# Side-chain replacements in a minibinder against ribosomal protein uL29

The site studied on bacterial large ribosomal subunit protein uL29 places aromatic and aliphatic side chains beside charged ones, on a helix and its adjoining loop. A binder must therefore cover nonpolar surface while leaving polar groups access to water or a partner. All structures and binding effects described here were computed rather than measured.

Target sequence: MKARELQELRQGSSPQDLQEKVQDLKSELFNLRFQLATGQLENPMRIREVKKSIAQIKTILREKELRAFEQ

Starting minibinder: PGLSLEERIARLRRDLEELERVVERSKLSPELAARAEAIFEIAASIRENGPPSPQVVSNLSNAIRQVIEDWERERAQ

The 77-residue binder faced the target with its second and third helices. Each design was made from the running best, initially the starting sequence, and compared with it. Replacements always refer to the binder.

## Arg35 to Leu and Val67 to Pro

Replacing Arg35 with Leu and Val67 with Pro had a strongly negative predicted effect. In helix 2, Arg35 had rested against target Ala37 and hydrogen-bonded to its backbone, a bond the leucine side chain cannot make. Val67 only grazed Ala37, but proline could distort helix 3. The complex could not be modelled reliably, and either replacement may have been responsible.

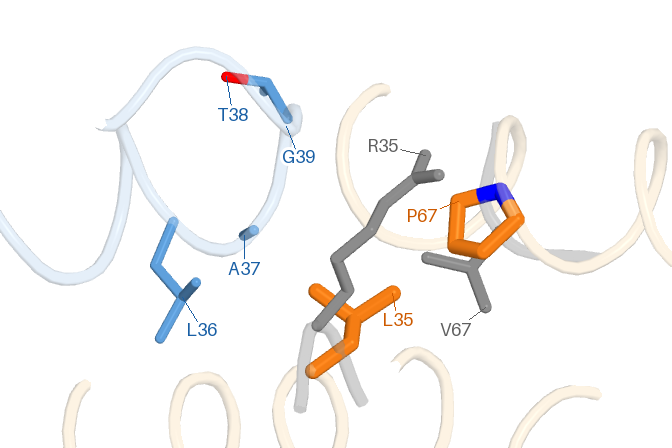
Arg35 to Leu and Val67 to Pro, overlaid on the earlier pose near target Leu36 to Gly39, with old side chains gray, new ones orange and target residues blue. Dashes in these pictures mark polar contacts in a single prediction; the text goes by what most predictions agree on, which may be fewer bonds.

## Ala63 to Gln

With Ala63 changed to Gln, predicted affinity was much lower. This helix 3 alanine had made only marginal contact with target Ala37 and Thr38, yet replacing it left the binding mode uncertain. There was probably too little room for a longer, polar side chain.

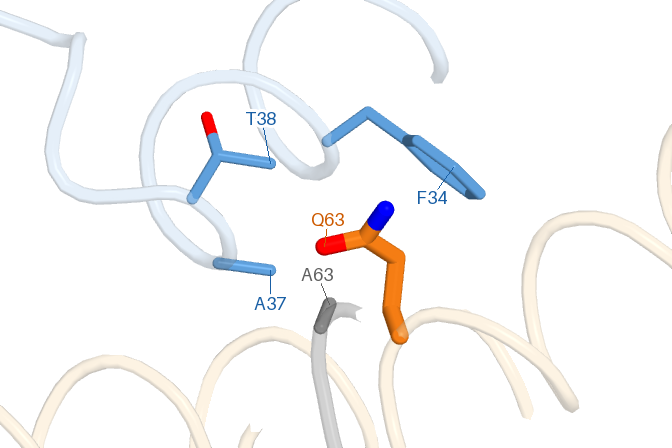
Ala63 to Gln, with target Phe34, Ala37 and Thr38.

## Ala38 to Val and Leu60 to Val

The design combining Ala38 to Val with Leu60 to Val was expected to be a far weaker binder. Ala38, in helix 2, had nestled among target Arg33, Leu36 and Ala37, while Leu60, in helix 3, lay against target Phe34. No dependable placement emerged. Valine may have crowded the first position or fallen short at the second, and it also favors helices less than either original residue.

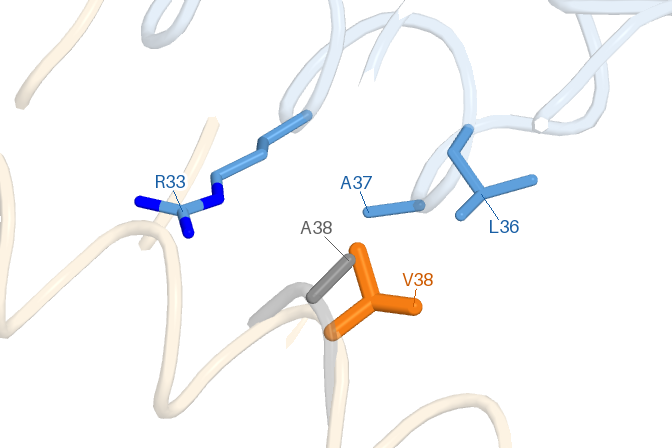
Ala38 to Val, with target Arg33, Leu36 and Ala37.

## Ile39 to Trp and Glu41 to Met

Ile39 to Trp, together with Glu41 to Met, sharply lowered predicted affinity. These helix 2 residues had respectively contacted target Ala37 and formed a salt bridge with target Arg33. The new complex was poorly defined, perhaps because the indole did not fit or because methionine could not pair with the arginine's charge.

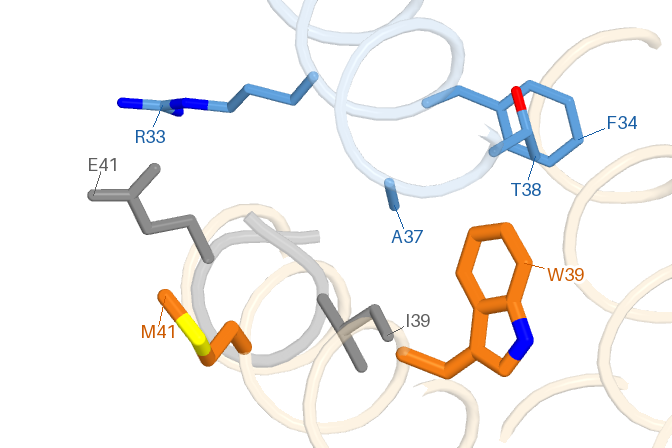
Ile39 to Trp and Glu41 to Met, with target Arg33, Phe34, Ala37 and Thr38.

## Ala34 to Leu

The predicted effect of Ala34 to Leu was positive. Both side chains merely brushed target Leu36 from helix 2, so the contacts did not explain the gain. This design became the running best.

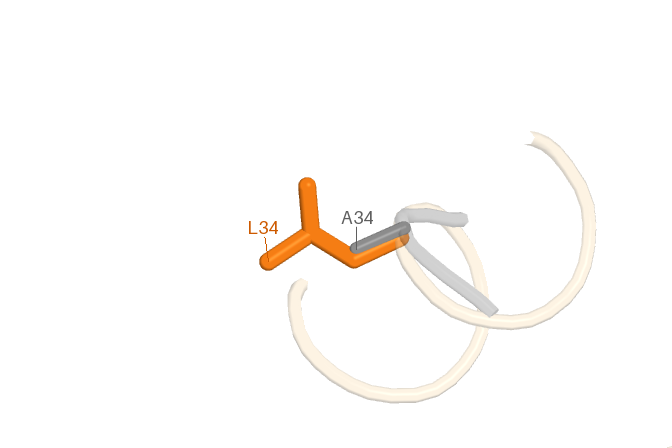
Ala34 to Leu, with no target residue near enough to be drawn.

## Ala38 to Lys and Glu41 to Ile

Changing Ala38 to Lys and Glu41 to Ile gave much lower predicted affinity. Both original residues had contacted target Arg33. The pair put a long, positive side chain near that arginine while removing its salt-bridge partner. Crowding and unfavorable charge were both plausible causes, although the model was too uncertain to distinguish them.

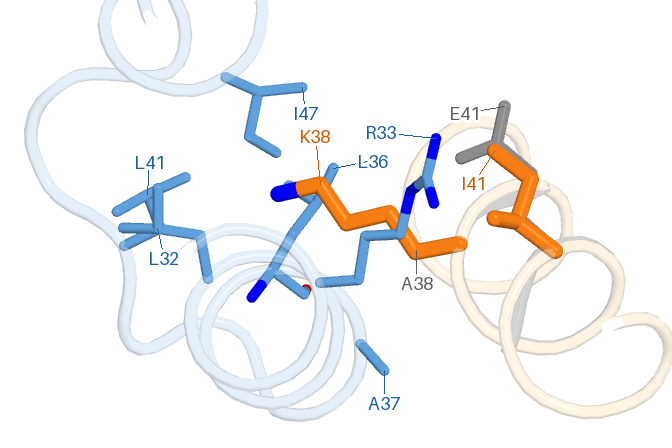
Ala38 to Lys and Glu41 to Ile, overlaid on the earlier pose near target Arg33, Leu36 and Ala37.

## Leu34 to Ala and Phe40 to His

Leu34 to Ala, combined with Phe40 to His, left predicted affinity about the same. The restored alanine again grazed target Leu36, and neither side chain at binder position 40, also in helix 2, made persistent target contact. The earlier advantage of leucine may have been modest, or histidine may have offset its loss. The running best kept Leu34 and Phe40.

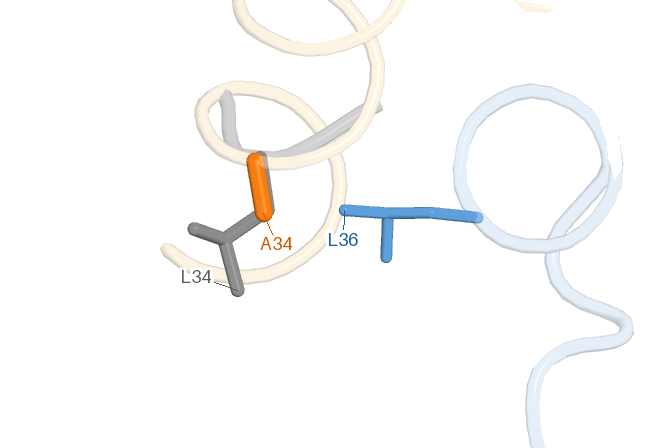
Leu34 to Ala, with target Leu36.

## Arg35 to Leu and Glu41 to Gln

Pairing Arg35 to Leu with Glu41 to Gln produced a large negative predicted effect, and the binder could not be placed with certainty. Leucine could not reproduce the hydrogen bond to the backbone of target Ala37. Glutamine resembles glutamate in shape but lacks the charge for a salt bridge with target Arg33. Either loss could have mattered.

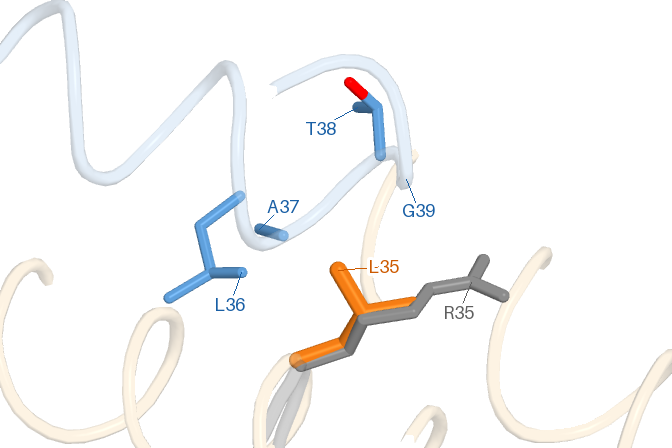
Arg35 to Leu, overlaid on the earlier pose near target Leu36 to Gly39.

## Leu60 to Gln

Leu60 to Gln alone was expected to make a much weaker binder. Leucine had supplied a nonpolar surface for target Phe34, and with glutamine no reliable arrangement was found. Burying an amide against that ring was probably costly. Together with the earlier valine design, this suggested a need for both reach and hydrophobicity.

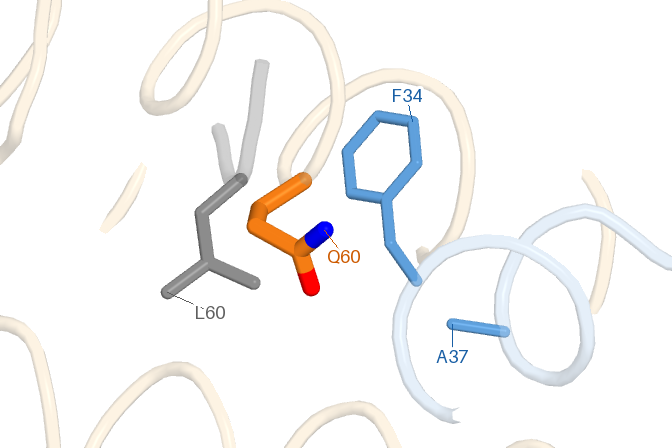
Leu60 to Gln, with target Phe34 and Ala37.

## Glu41 to Asp and Ser45 to Val

Predicted affinity was higher after Glu41 to Asp and Ser45 to Val. Aspartate preserved the contact and salt bridge with target Arg33 using a shorter side chain. Valine, in helix 2, met target Phe30 as serine had, but with a nonpolar surface, and binder Pro52 gained contact with the same ring. Better coverage of Phe30 or a less flexible ion pair could explain the gain. Both replacements entered the running best.

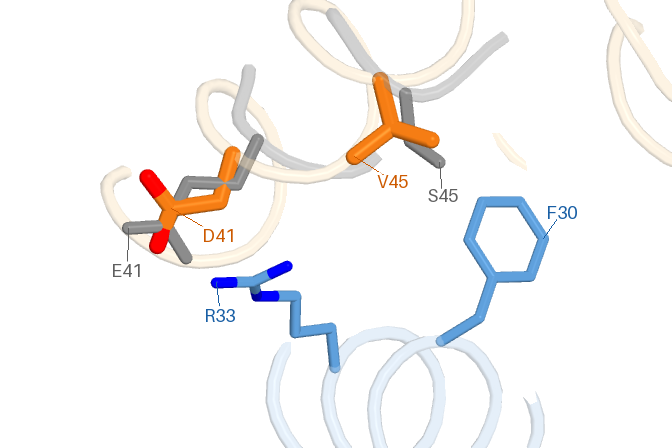
Glu41 to Asp and Ser45 to Val, with target Phe30 and Arg33.

## Glu31 to Asp

Glu31 to Asp had an essentially neutral predicted effect. Neither acidic side chain at this helix 2 position engaged the target consistently, so there was little to lose or gain by shortening it. Glu31 was retained.

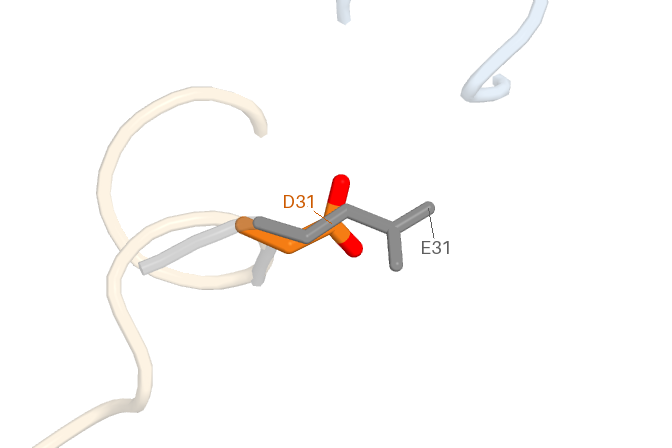
Glu31 to Asp, with no target residue near enough to be drawn.

## Ile42 to Val and Gln66 to Leu

With Ile42 to Val and Gln66 to Leu, predicted affinity fell steeply. Valine in helix 2 still touched target Phe30, Arg33 and Phe34, and leucine in helix 3 made fuller contact with target Thr38 than glutamine had. The contacts thus offered no clear explanation. The smaller valine may have filled its central position less well, but a penalty from leucine could not be excluded.

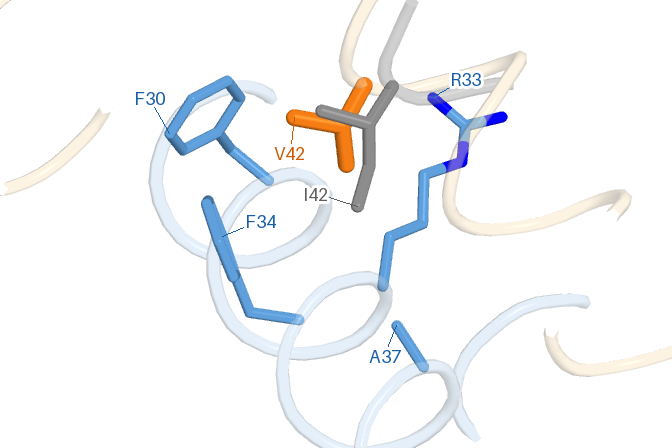
Ile42 to Val, with target Phe30, Arg33, Phe34 and Ala37.

## Ala38 to Glu and Asn59 to Val

The predicted effect of Ala38 to Glu with Asn59 to Val was strongly negative. Asn59, in helix 3, had bordered target Phe34, and no trustworthy geometry was obtained for the new residues. Glutamate might have paired with target Arg33, but nonpolar, positive and negative replacements of Ala38 had now all appeared in poorly scoring designs. Limited space would account for all of them, although each carried a second replacement.

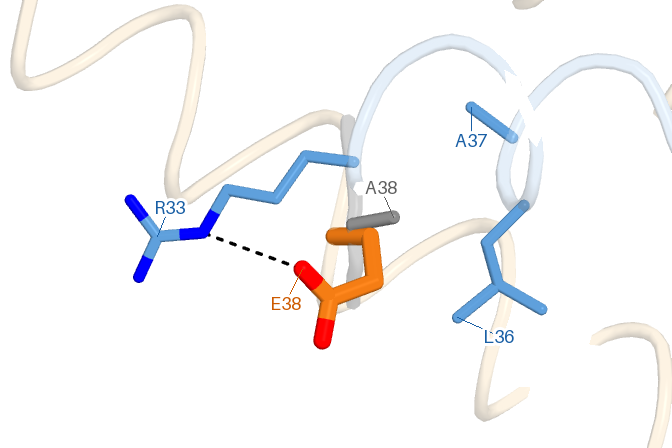
Ala38 to Glu, with target Arg33, Leu36 and Ala37.

## Glu31 to Tyr and Leu34 to Trp

The design with Glu31 to Tyr and Leu34 to Trp was expected to be a stronger binder. Where glutamate had made no lasting contact, tyrosine hydrogen-bonded to the backbone of target Gly39 and Leu41 and lay against target Glu42. Tryptophan exchanged leucine's slight contact with target Leu36 for contacts with target Asn43 and Pro44. Binder Arg35 also gained contact with Leu36, while binder Ala38 lost contact with target Ala37.

The large aromatic side chains appeared to extend the interface onto the target loop, where backbone groups were available to a hydroxyl and proline offered a good surface for an indole. Their contributions were not separated, and both were carried into the running best.

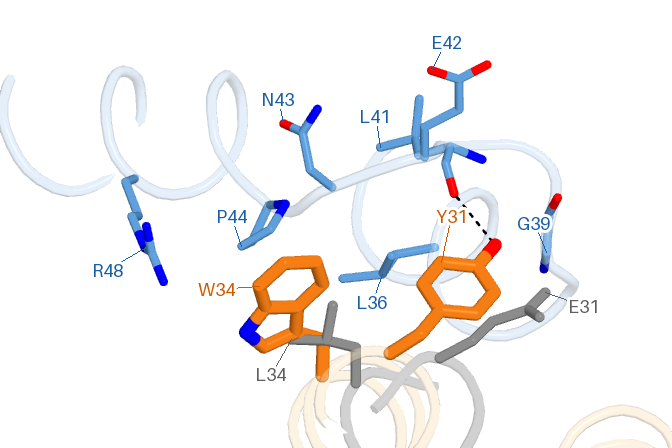
Glu31 to Tyr and Leu34 to Trp, with target Leu36, Gly39 and Leu41 to Pro44.

## Ile39 to Trp and Ile42 to Val

Ile39 to Trp plus Ile42 to Val gave far lower predicted affinity. The isoleucines had covered target Ala37 and the Phe30, Arg33 and Phe34 cluster, respectively, and without them the binder's position was unresolved. Each replacement had already appeared in an unfavorable pair, consistent with excess bulk at position 39, too little at position 42, or both.

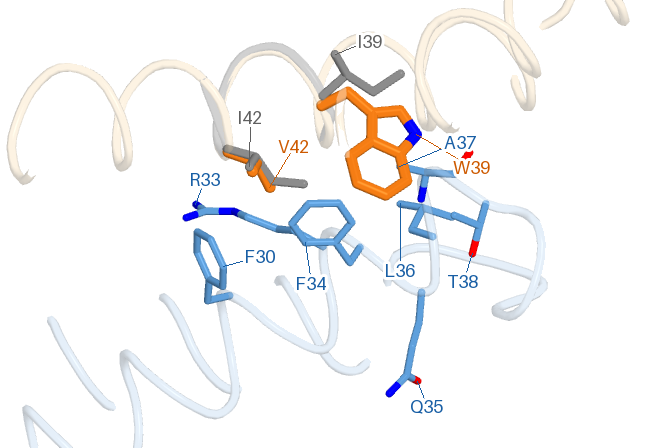
Ile39 to Trp and Ile42 to Val, overlaid on the earlier pose near target Phe30, Arg33, Phe34 and Ala37.

## Ile9 to Leu and Val56 to Asp

Predicted affinity changed little with Ile9 to Leu and Val56 to Asp. Position 9, in helix 1, made no sustained target contact with either residue. In helix 3, Val56 had touched target Phe30 and Phe34, whereas aspartate retained only Phe30. Tolerance of a charge suggested that this position remained partly exposed to water. Neither replacement was kept.

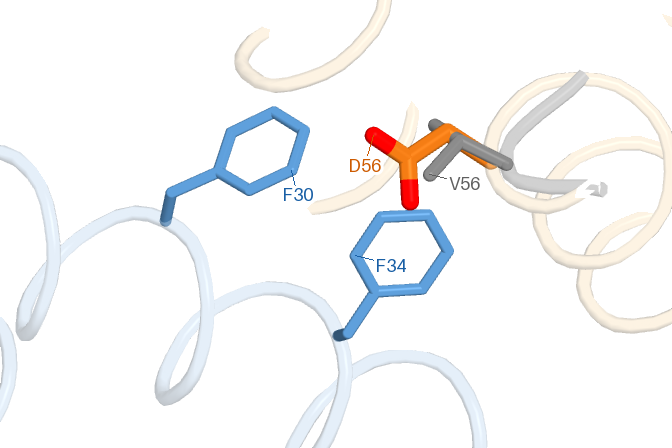
Val56 to Asp, with target Phe30 and Phe34.

## Val45 to Thr

Val45 to Thr was expected to bind about as well as the running best. Threonine has valine's branched shape, with a hydroxyl in place of one methyl group, and it maintained contact with target Phe30. Shape may therefore have mattered more here than a wholly nonpolar surface. Val45 stayed.

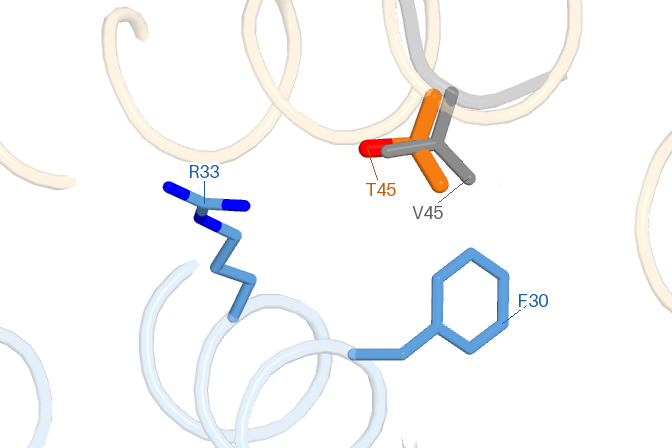
Val45 to Thr, with target Phe30 and Arg33.

## The final design

The best design overall differed from the start by Glu31 to Tyr, Ala34 to Trp (by way of Leu), Glu41 to Asp and Ser45 to Val. Its predicted affinity was much higher than that of the start, and its interface was modelled with confidence.

Final sequence: PGLSLEERIARLRRDLEELERVVERSKLSPYLAWRAEAIFDIAAVIRENGPPSPQVVSNLSNAIRQVIEDWERERAQ

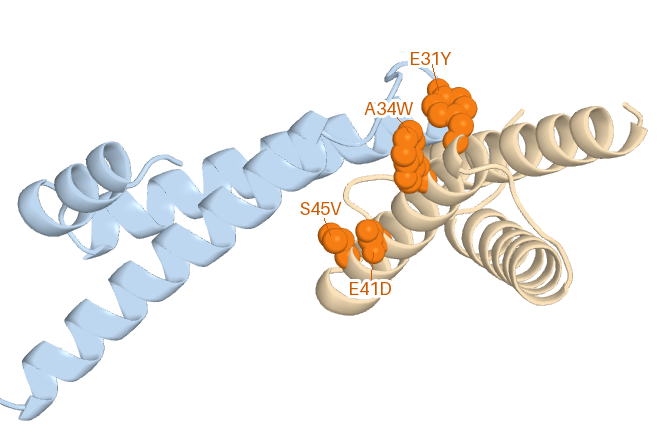
The final complex, with the target pale blue, the binder pale orange and side chains that differ from the start as orange spheres.

## What the target wants from a binder

The predictions favored a closely fitted nonpolar core over target Phe30 and Phe34, centered on binder Ile42 and Leu60 and bordered by Val56, Asn59 and a branched Val or Thr at position 45. Near target Ala37, they favored small residues at binder positions 38 and 63, with Ile at 39.

The preferred polar partners were an acid at binder position 41 for target Arg33 and binder Arg35 for the backbone of target Ala37. Binder Tyr31 and Trp34 were favored together for reaching the target loop from Gly39 to Pro44.

The clearest replacements to avoid were Gln at positions 60 and 63, each tested alone. Enlarging Ala38 or Ile39, shortening Ile42 or Leu60, removing Arg35 or the charge at position 41, and placing proline within helix 3 were also predicted to be unfavorable, though only in paired replacements.